Substitutions in a minibinder directed at a bacterial SDR family oxidoreductase

The starting design is a minibinder of 78 residues, built from β-strands and a C-terminal helix. Its target is a bacterial oxidoreductase of the short-chain dehydrogenase/reductase (SDR) family, and when the two are modelled together the binder settles into no reliable position. All structures here are predicted, and the binding outcomes are computed from them rather than measured.

Target sequence: MFGLVNNAGANDGIGLENGTPERFMESLQQNLLHYYALAQFALPLLKVSVGAIVNISSKVAMTGQGGTSAYAAAKGAQLALTREWAAELLPYGIRVNAVVPAEVMTPLYQTWLNTVGDPEKELSRIKSRIPLGHRMTTVEEIGALAAFLLSPTMSGHTTGQHLSADGGYVHLDRALT

Starting design: GKTYKLRSKDYKLNDDITIEVFLEDVTNHDSPGDTTRINNFYYVRNKKKPLVFLMSSDEQPSDLDDAYDSVKAFVLQV

Structure prediction before any mutation:
């Protein structure tokens, strides 16, 4: 079986006040275009194998962060393409789903934390906003969800879905107070 | 004009899993010093599983070795 996992992009801080139309379009080229290009490239292989697509998006697709218009647009578009491709690829049995993380502890995230003034305080502040267990999601948890969505035996009737793996960050309103 | 540059390297994660790492950059010659990463993606093969997959990553690694290191944990879960 051939699968596609789209998981690329950077929060480049292109906001409404500080950005330009040119910078906005550049951000979309970096954060969105490759999702489409890789899916188009992979499609013949996905058809032969009856494969699956997993798009990794972000909580920013579902929330307002401020100061990140282009990244938010790209991540929202990734959710829209998930639904659109799920419909378009039904004749081939190809399933298309998205994973929507919030804060994920990665090696690069840890490296970034080591550059802030007080890493332990900053990490504590981030964790305090995550309802389930006051901890970040792990890379292993995101990988396991992607593996589930790629498996025709485990998720063979799941398509067009946006699956949050964020400790309740997006949908539990009392965590935002 | 623009020039596109693709760097790639094969990595052996273990006896069963290989990862081919790709980094693609664009240089805009109309803007001096303007080189931008436009793609980083990975072709993963596993000898023991009937799964082969292509992936991209949201990390911005500086070179092929850093890119490989950034995806090892995720690949082991799939």
């Amino acid at each position: 079986m051939f699968g596609l996992v789209n998981n690329a992009g950077a929060n480049d801080g292109i906001g409404l006040e500080n950005g330009t139309p040119e910078r906005f379009m550049e951000s979309l080229q970096q954060n969105l275009l490759h999702y489409y290009a890789l899916a188009q490239f992979a499609l013949p292989l996905l058809k032969v194998s009856v494969g699956a697509i997993v798009n990794i998006s972000s909580k920013v697709a579902m929330t307002g962060q401020g100061g990140t218009s282009a990244y938010a647009a790209a991540k929202g578009a990734q959710l829209a393409l998930t639904r659109e491709w799920a419909a378009e690829l039904l004749p081939y049995g190809i399933r298309v789903n998205a994973v929507v993380p919030a804060e994920v502890m990665t090696p690069l995230y840890q490296t970034w934390l080591n550059t802030v003034g007080d890493p332990e305080k900053e990490l504590s502040r981030i964790k305090s906003r995550i309802p389930l267990g006051h901890r970040m999601t792990t890379v292993e948890e995101i990988g396991a969800l992607a593996a589930f969505l790629l498996s025709p035996t485990m998720s063979g009737h799941t398509t067009g879905q946006h699956l949050s793996a964020d400790g309740g960050y997006v949908h539990l309103d009392r965590a935002l107070t | 004009g623009k020039t596109y540059k693709l760097r790639s390297k094969d990595y052996k994660l273990n006896d069963d899993i290989t990862i081919e790492v790709f980094l693609e950059d664009v240089t805009n010659h109309d803007s001096p010093g303007d080189t931008t990463r436009i793609n980083n993606f990975y072709y993963v093969r596993n000898k023991k599983k009937p799964l082969v997959f292509l992936m991209s990553s949201d990390e911005q690694p500086s070179d092929l070795d850093d890119a490989y290191d950034s995806v090892k944990a995720f690949v082991l879960q799939v």

Each design is made from, and compared with, the best sequence so far, called the parent sequence. Substitutions always refer to the binder.

The first design carries P50V, in the binder's fourth strand. Because the parent has no dependable placement, P50 cannot be assigned a partner on the target. Predicted binding is reduced, and proline is kept. The variant is not reliably placed either, so although valine generally suits a strand better than proline does, no contacts are available to explain the result.

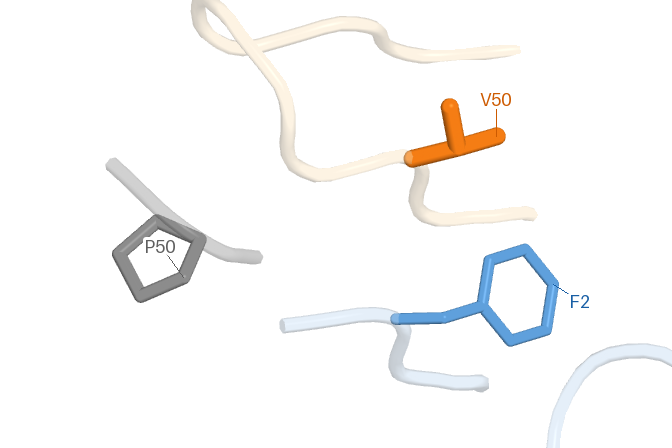
P50V near target F2, with the old binder laid onto the new pose; the old side chain is gray, the new one orange and target residues blue. The close-ups each come from a single predicted structure, whose polar contacts are dashed; some don't hold up in repeat predictions, and the text doesn't count them.

F74K replaces an aromatic residue of the binder's helix, likewise without assignable contacts, with a flexible, positively charged one. This design is predicted to bind worse and is set aside. Its position on the target remains uncertain. Losing a large hydrophobic side chain may remove a surface useful for docking or folding, but this model cannot show which.

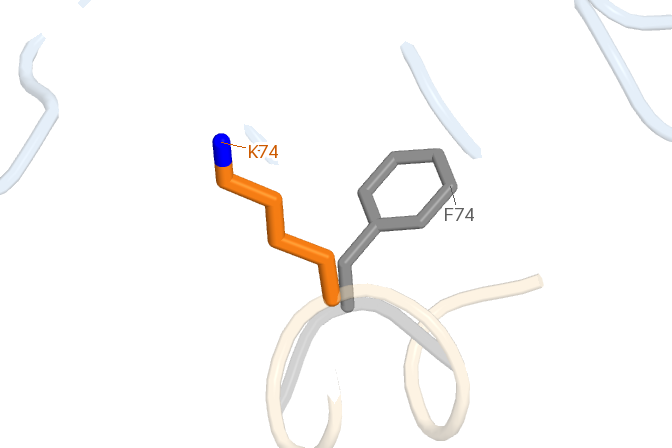
F74K, with the old binder laid onto the new pose and no target residue close enough to be drawn.

In the third strand, N39Q lengthens an amide side chain that has no established partner on the target. Predicted binding is essentially unchanged, and the starting design remains the parent sequence. The complex is still poorly defined, and the similar chemistry of the two amides may be why the exchange matters so little.

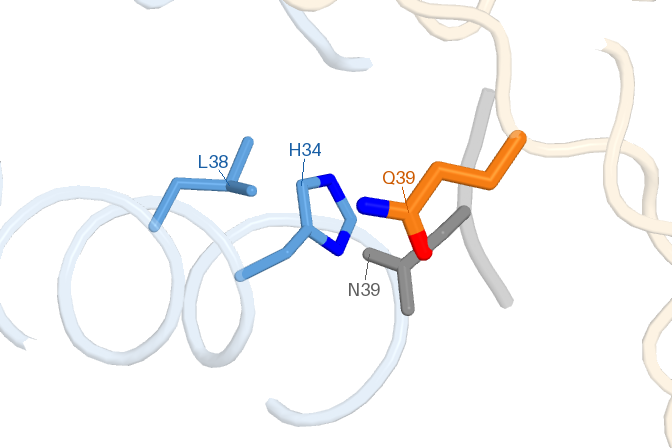
N39Q, shown with target H34 and L38.

F53L exchanges a ring in the fourth strand, again with no contacts that can be trusted, for a smaller, branched hydrophobic side chain. Predicted binding is improved, and the design becomes the parent sequence. The binder now takes a defined position, with its L53 resting against target G3 and V5. Its fourth strand runs alongside the target's N-terminal strand, joined to it by backbone hydrogen bonds, while its helix meets the target helix around G143. Leucine probably fits a space too confined for phenylalanine, allowing the two backbones to come close enough to pair.

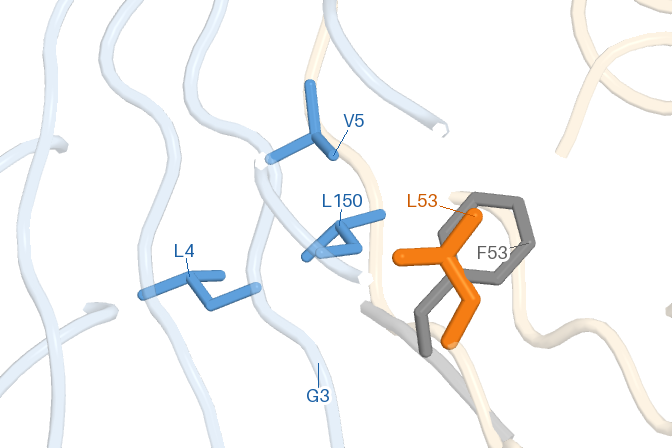
F53L among target G3, L4, V5 and L150.

On this new parent, R37W alters a third-strand arginine that lies against target Q30. The design is predicted to bind worse, so arginine stays. Tryptophan touches the same glutamine, and the contacts alone do not account for the difference. A flexible, charged side chain may simply suit this polar part of a target helix better than a rigid indole ring.

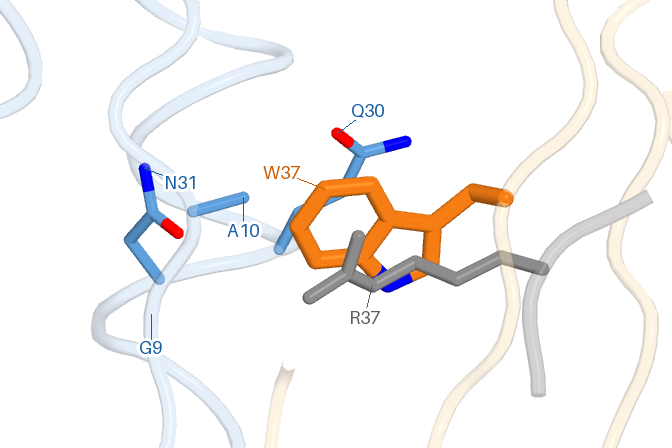
R37W with target G9, A10, Q30 and N31.

V52E puts a negative charge on the paired strand. Binder V52 forms backbone hydrogen bonds with target M1 and G3 and leans on target F2. There is no appreciable change in predicted binding, and the substitution is not carried forward. E52 preserves all of these interactions, and binder V78 gains a contact with target A146. The tolerance plausibly arises because the hydrogen bonds belong to the main chain, which glutamate supplies as well as valine does.

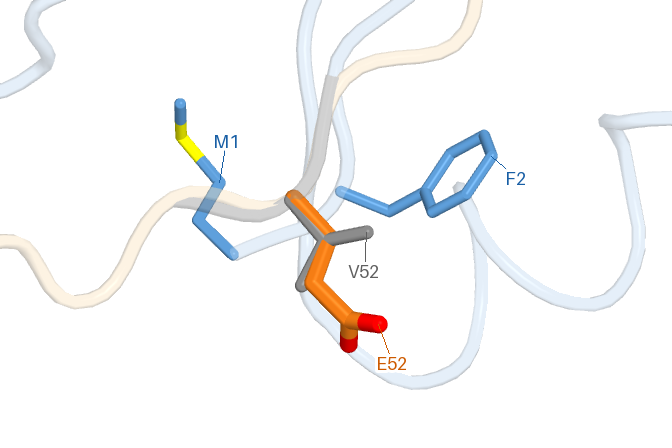
V52E beside target M1 and F2.

E59R reverses a charge in the loop after the fourth strand, where binder E59 sits against target L108. Predicted binding is reduced, and the parent is retained. The arginine only grazes L108. Looser packing could contribute, as could the positive charge, although the glutamate has no salt bridge to the target to lose.

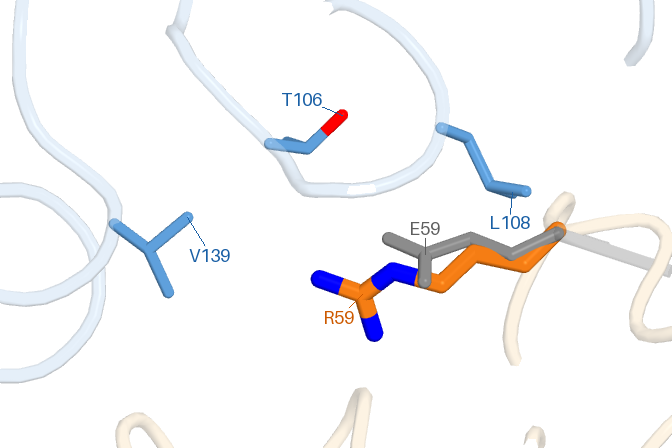
E59R with target T106, L108 and V139.

The next design, L54E, changes the middle of the paired strand. Binder L54 nestles against target F2 and L4, and its backbone is hydrogen-bonded to target G3 and V5. Predicted binding is greatly reduced, and leucine is kept. With glutamate here, the binder no longer has a reliable placement. The likely cause is the cost of burying a carboxylate among hydrophobic side chains, which suggests that strand pairing at this position needs the support of nonpolar packing.

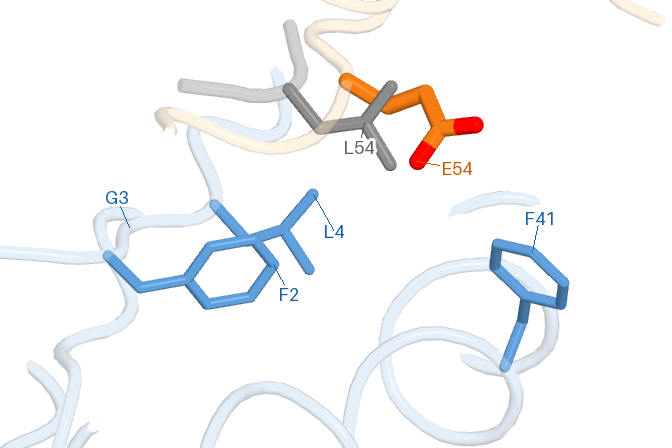
L54E with target F2, G3, L4 and F41.

E59K returns to the loop glutamate that contacts target L108, this time introducing lysine. The design is predicted to bind worse and is dropped. K59 makes only a glancing contact with target P107. Lysine and arginine thus behave alike, consistent with a long, positively charged side chain being poorly suited to this loop position.

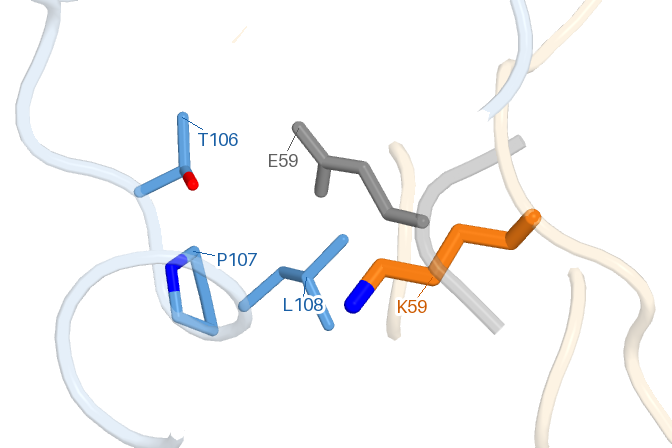
E59K near target T106, P107 and L108.

A73Y+F74L changes adjacent residues of the binder's helix. In the parent, A73 just brushes target E140, whereas F74 fills a hydrophobic patch formed by target V5, V139, I142, G143 and A146. The pair is predicted to bind far worse, and neither substitution is retained. The model loses its defined docking position. Tyrosine might crowd the interface, or leucine might underfill the patch, but this design alone cannot separate the two effects.

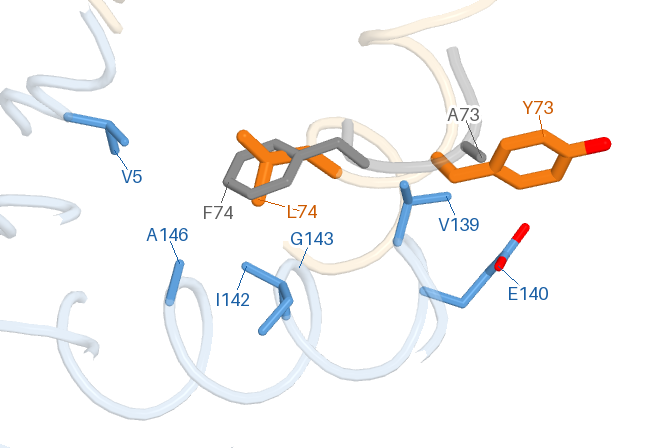
A73Y+F74L with target V5, V139, E140, I142, G143 and A146.

L51M replaces a fourth-strand leucine, which touches target M1, with an unbranched side chain of similar size. The result is reduced predicted binding, and the parent stands. Binder M51 still meets target M1, and binder V78 picks up target L150, but binder L53 loses target V5 and binder F74 loses target I142. The more flexible methionine may allow a small shift that loosens the hydrophobic packing nearby.

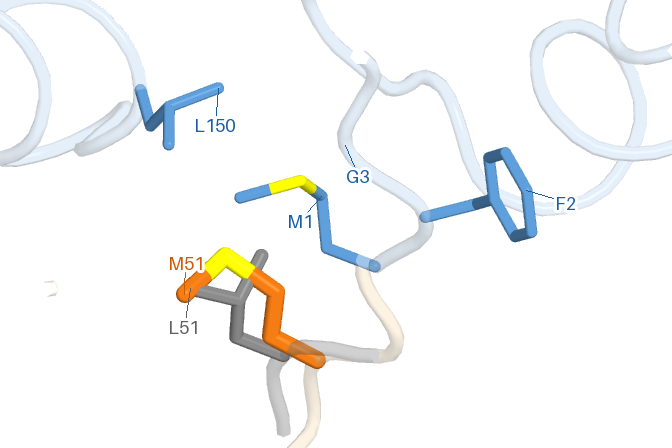
L51M with target M1, F2, G3 and L150.

F74L on its own removes the ring that contacts target V5, V139, I142, G143 and A146, leaving binder A73 intact. Predicted binding is sharply reduced, so phenylalanine remains. The binder again cannot be placed with confidence. F74L is therefore sufficient for a loss like that of A73Y+F74L, while the effect of A73Y is unknown. Since lysine is also unfavorable here in the starting design, the position appears to need the size and flat shape of the ring as well as its hydrophobicity.

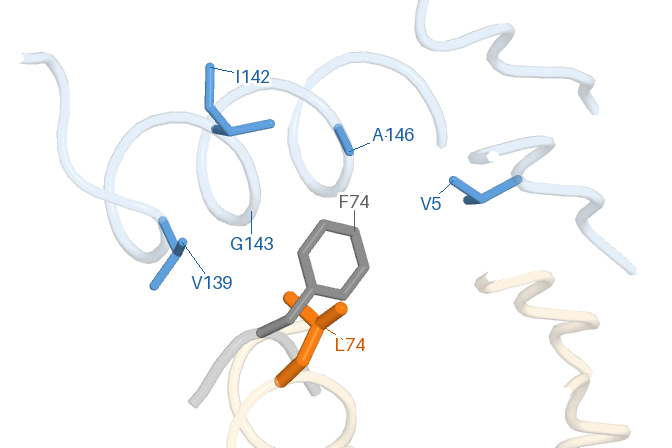
F74L with target V5, V139, I142, G143 and A146.

F41Y+V52K combines changes in the third and fourth strands. Binder F41 has no consistent contact with the target, while V52 pairs with the backbone of target M1 and G3 and touches target F2. This design is predicted to bind better and becomes the parent sequence, adding both substitutions to F53L. Binder Y41 now lies against target L38, and K52 keeps the backbone hydrogen bonds but gives up the F2 contact. Tyrosine may extend the interface, its hydroxyl suiting a partly exposed site, but neither substitution is tested alone and the gain belongs to the pair.

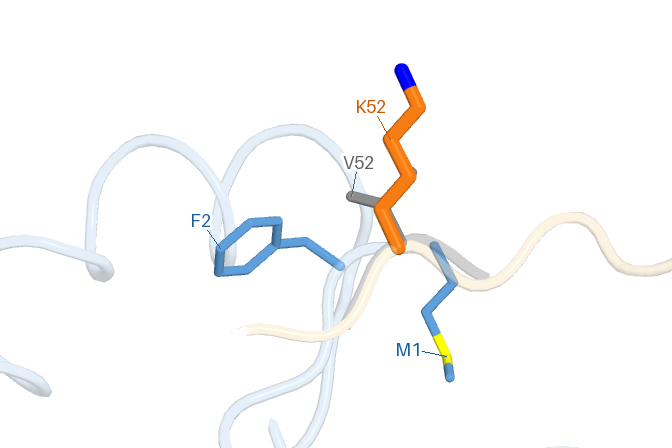
V52K, from the F41Y+V52K design, beside target M1 and F2.

P50G replaces the most constrained residue type with the most flexible, at a position whose backbone is hydrogen-bonded to that of target M1. Predicted binding is greatly improved, and the substitution joins the parent sequence. G50 keeps the bond to M1. Elsewhere, binder K52 gains contact with target F2, L53 reaches target L150, and Q77 forms a hydrogen bond to the backbone of target E140. Binder L53 meanwhile parts from target L4 and V5, and E59 from target L108. Glycine may let the end of the strand relax and the binder reseat. Valine is unfavorable here, albeit in the starting design, so the benefit probably reflects glycine's flexibility or small size more than the mere removal of proline.

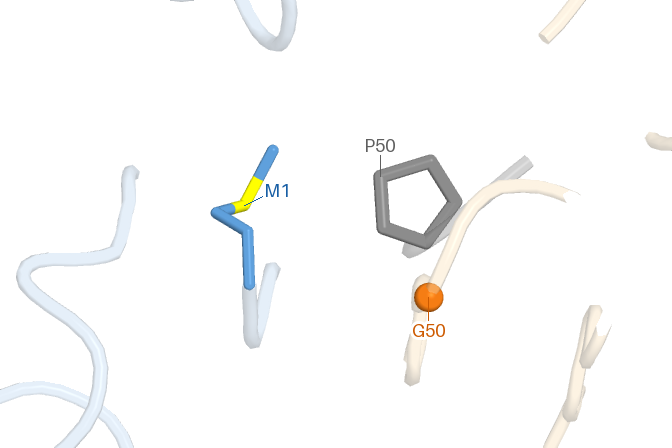
P50G next to target M1.

K52E+Q77A alters both the paired strand and the helix. Binder K52 bonds through its backbone to target M1 and G3 and contacts target F2, while Q77 hydrogen-bonds to the backbone of target E140 and rests on target G143. Predicted binding is reduced, and both parent residues are kept. E52 has the same contacts as the lysine, and A77 touches E140 and G143 without the hydrogen bond. Binder L53 returns to target L4 and V5, and E59 to target L108. Because glutamate at position 52 makes little difference in an earlier parent, the missing amide is the likelier cause, though the substitutions are not separated here.

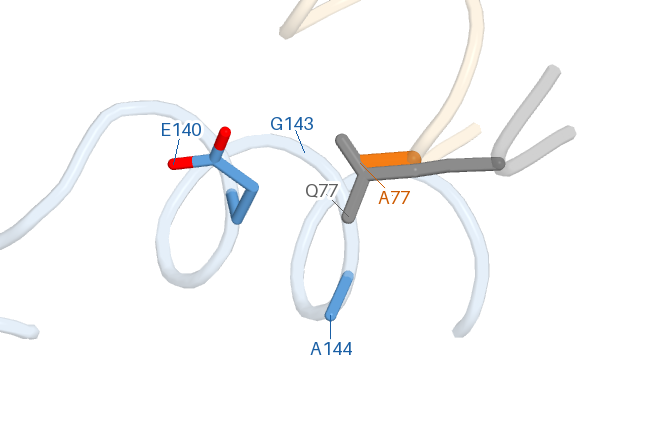
Q77A, from the K52E+Q77A design, with target E140, G143 and A144.

Q77V changes only the glutamine that bonds to the target E140 backbone and lies against target G143. The design is predicted to bind worse and is not adopted. V77 contacts target E140, G143 and A144, but its side chain cannot form a hydrogen bond. Binder L53 gains target L4 and V5, and F74 gains target V139, whereas L54 loses target F2 and S56 loses its hydrogen bond to target N6. Together with the alanine variant, this suggests that nonpolar packing does not replace the directional bond made by glutamine.

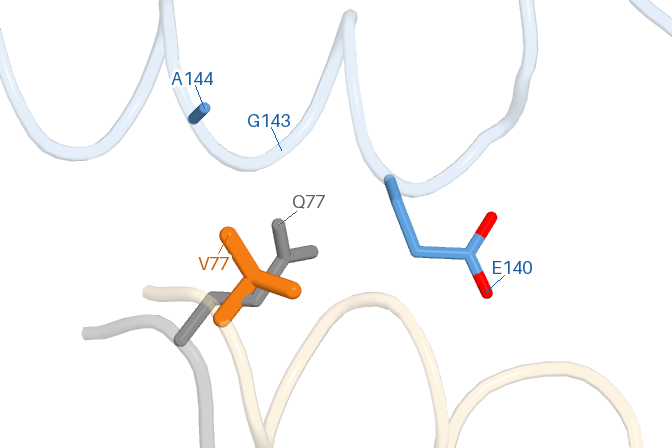
Q77V with target E140, G143 and A144.

K2F places an aromatic ring in the binder's first strand, where lysine lightly touches target E26, Q29 and Q30. Predicted binding is reduced, leaving the parent as it is. The phenylalanine finds no lasting partner on the target. Binder K52 loses target F2 and Q77 loses its bond to target E140, while L53 regains target L4 and V5 and E59 regains target L108. Lysine probably complements this polar, partly acidic surface better, although the contacts do not explain how the change spreads so far.

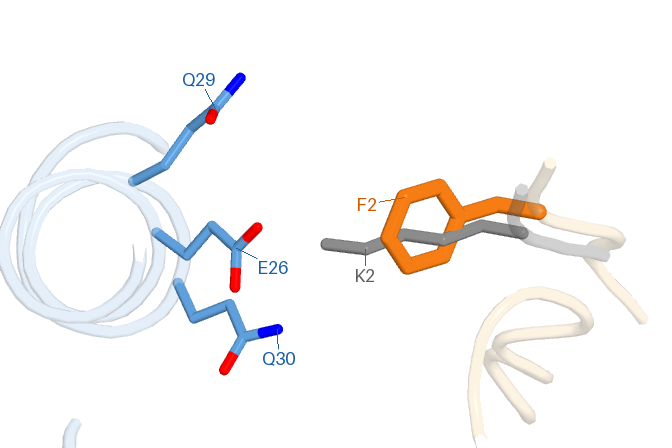
K2F with target E26, Q29 and Q30.

The best design of the series is F41Y+P50G+V52K+F53L. It has a confidently modelled interface and is predicted to bind far better than the starting design.

Final design: GKTYKLRSKDYKLNDDITIEVFLEDVTNHDSPGDTTRINNYYYVRNKKKGLKLLMSSDEQPSDLDDAYDSVKAFVLQV

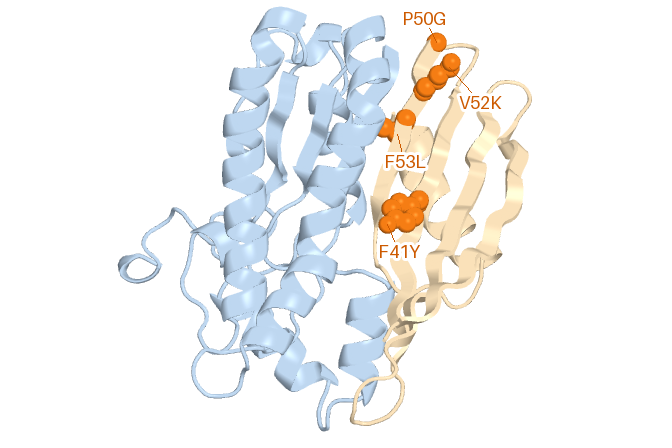
The whole final complex, with the target in pale blue, the binder in pale orange and the side chains that differ from the start as orange spheres.

The predictions favor a binder that pairs a strand with the target's N-terminal strand. Binder residues 50 to 57 carry this interaction, with G50, K52, L54, S56 and S57 making backbone hydrogen bonds along target M1, G3, V5 and N7, and binder D58 continuing onto target A8 and G9. Glycine is preferred at position 50, leucine over methionine at 51, and leucine over phenylalanine at 53. Position 54 calls for a hydrophobic side chain against target F2 and L4, whereas position 52 keeps its backbone bonds with valine, glutamate or lysine.

The binder's helix provides a second anchor, where the models favor the aromatic F74 against target G143 and A146 and the amide of Q77 bonded to the target E140 backbone. Around the edge, binder N28 hydrogen-bonds to target E26, R37 meets target Q30, and Y41, assessed only together with K52, meets target L38. The changes most damaging to predicted binding are a negative charge at position 54 and the replacement of the ring at 74 with leucine. The predictions also disfavor aromatic residues in place of binder K2 or R37, a positive charge at 59, and small nonpolar residues in place of Q77.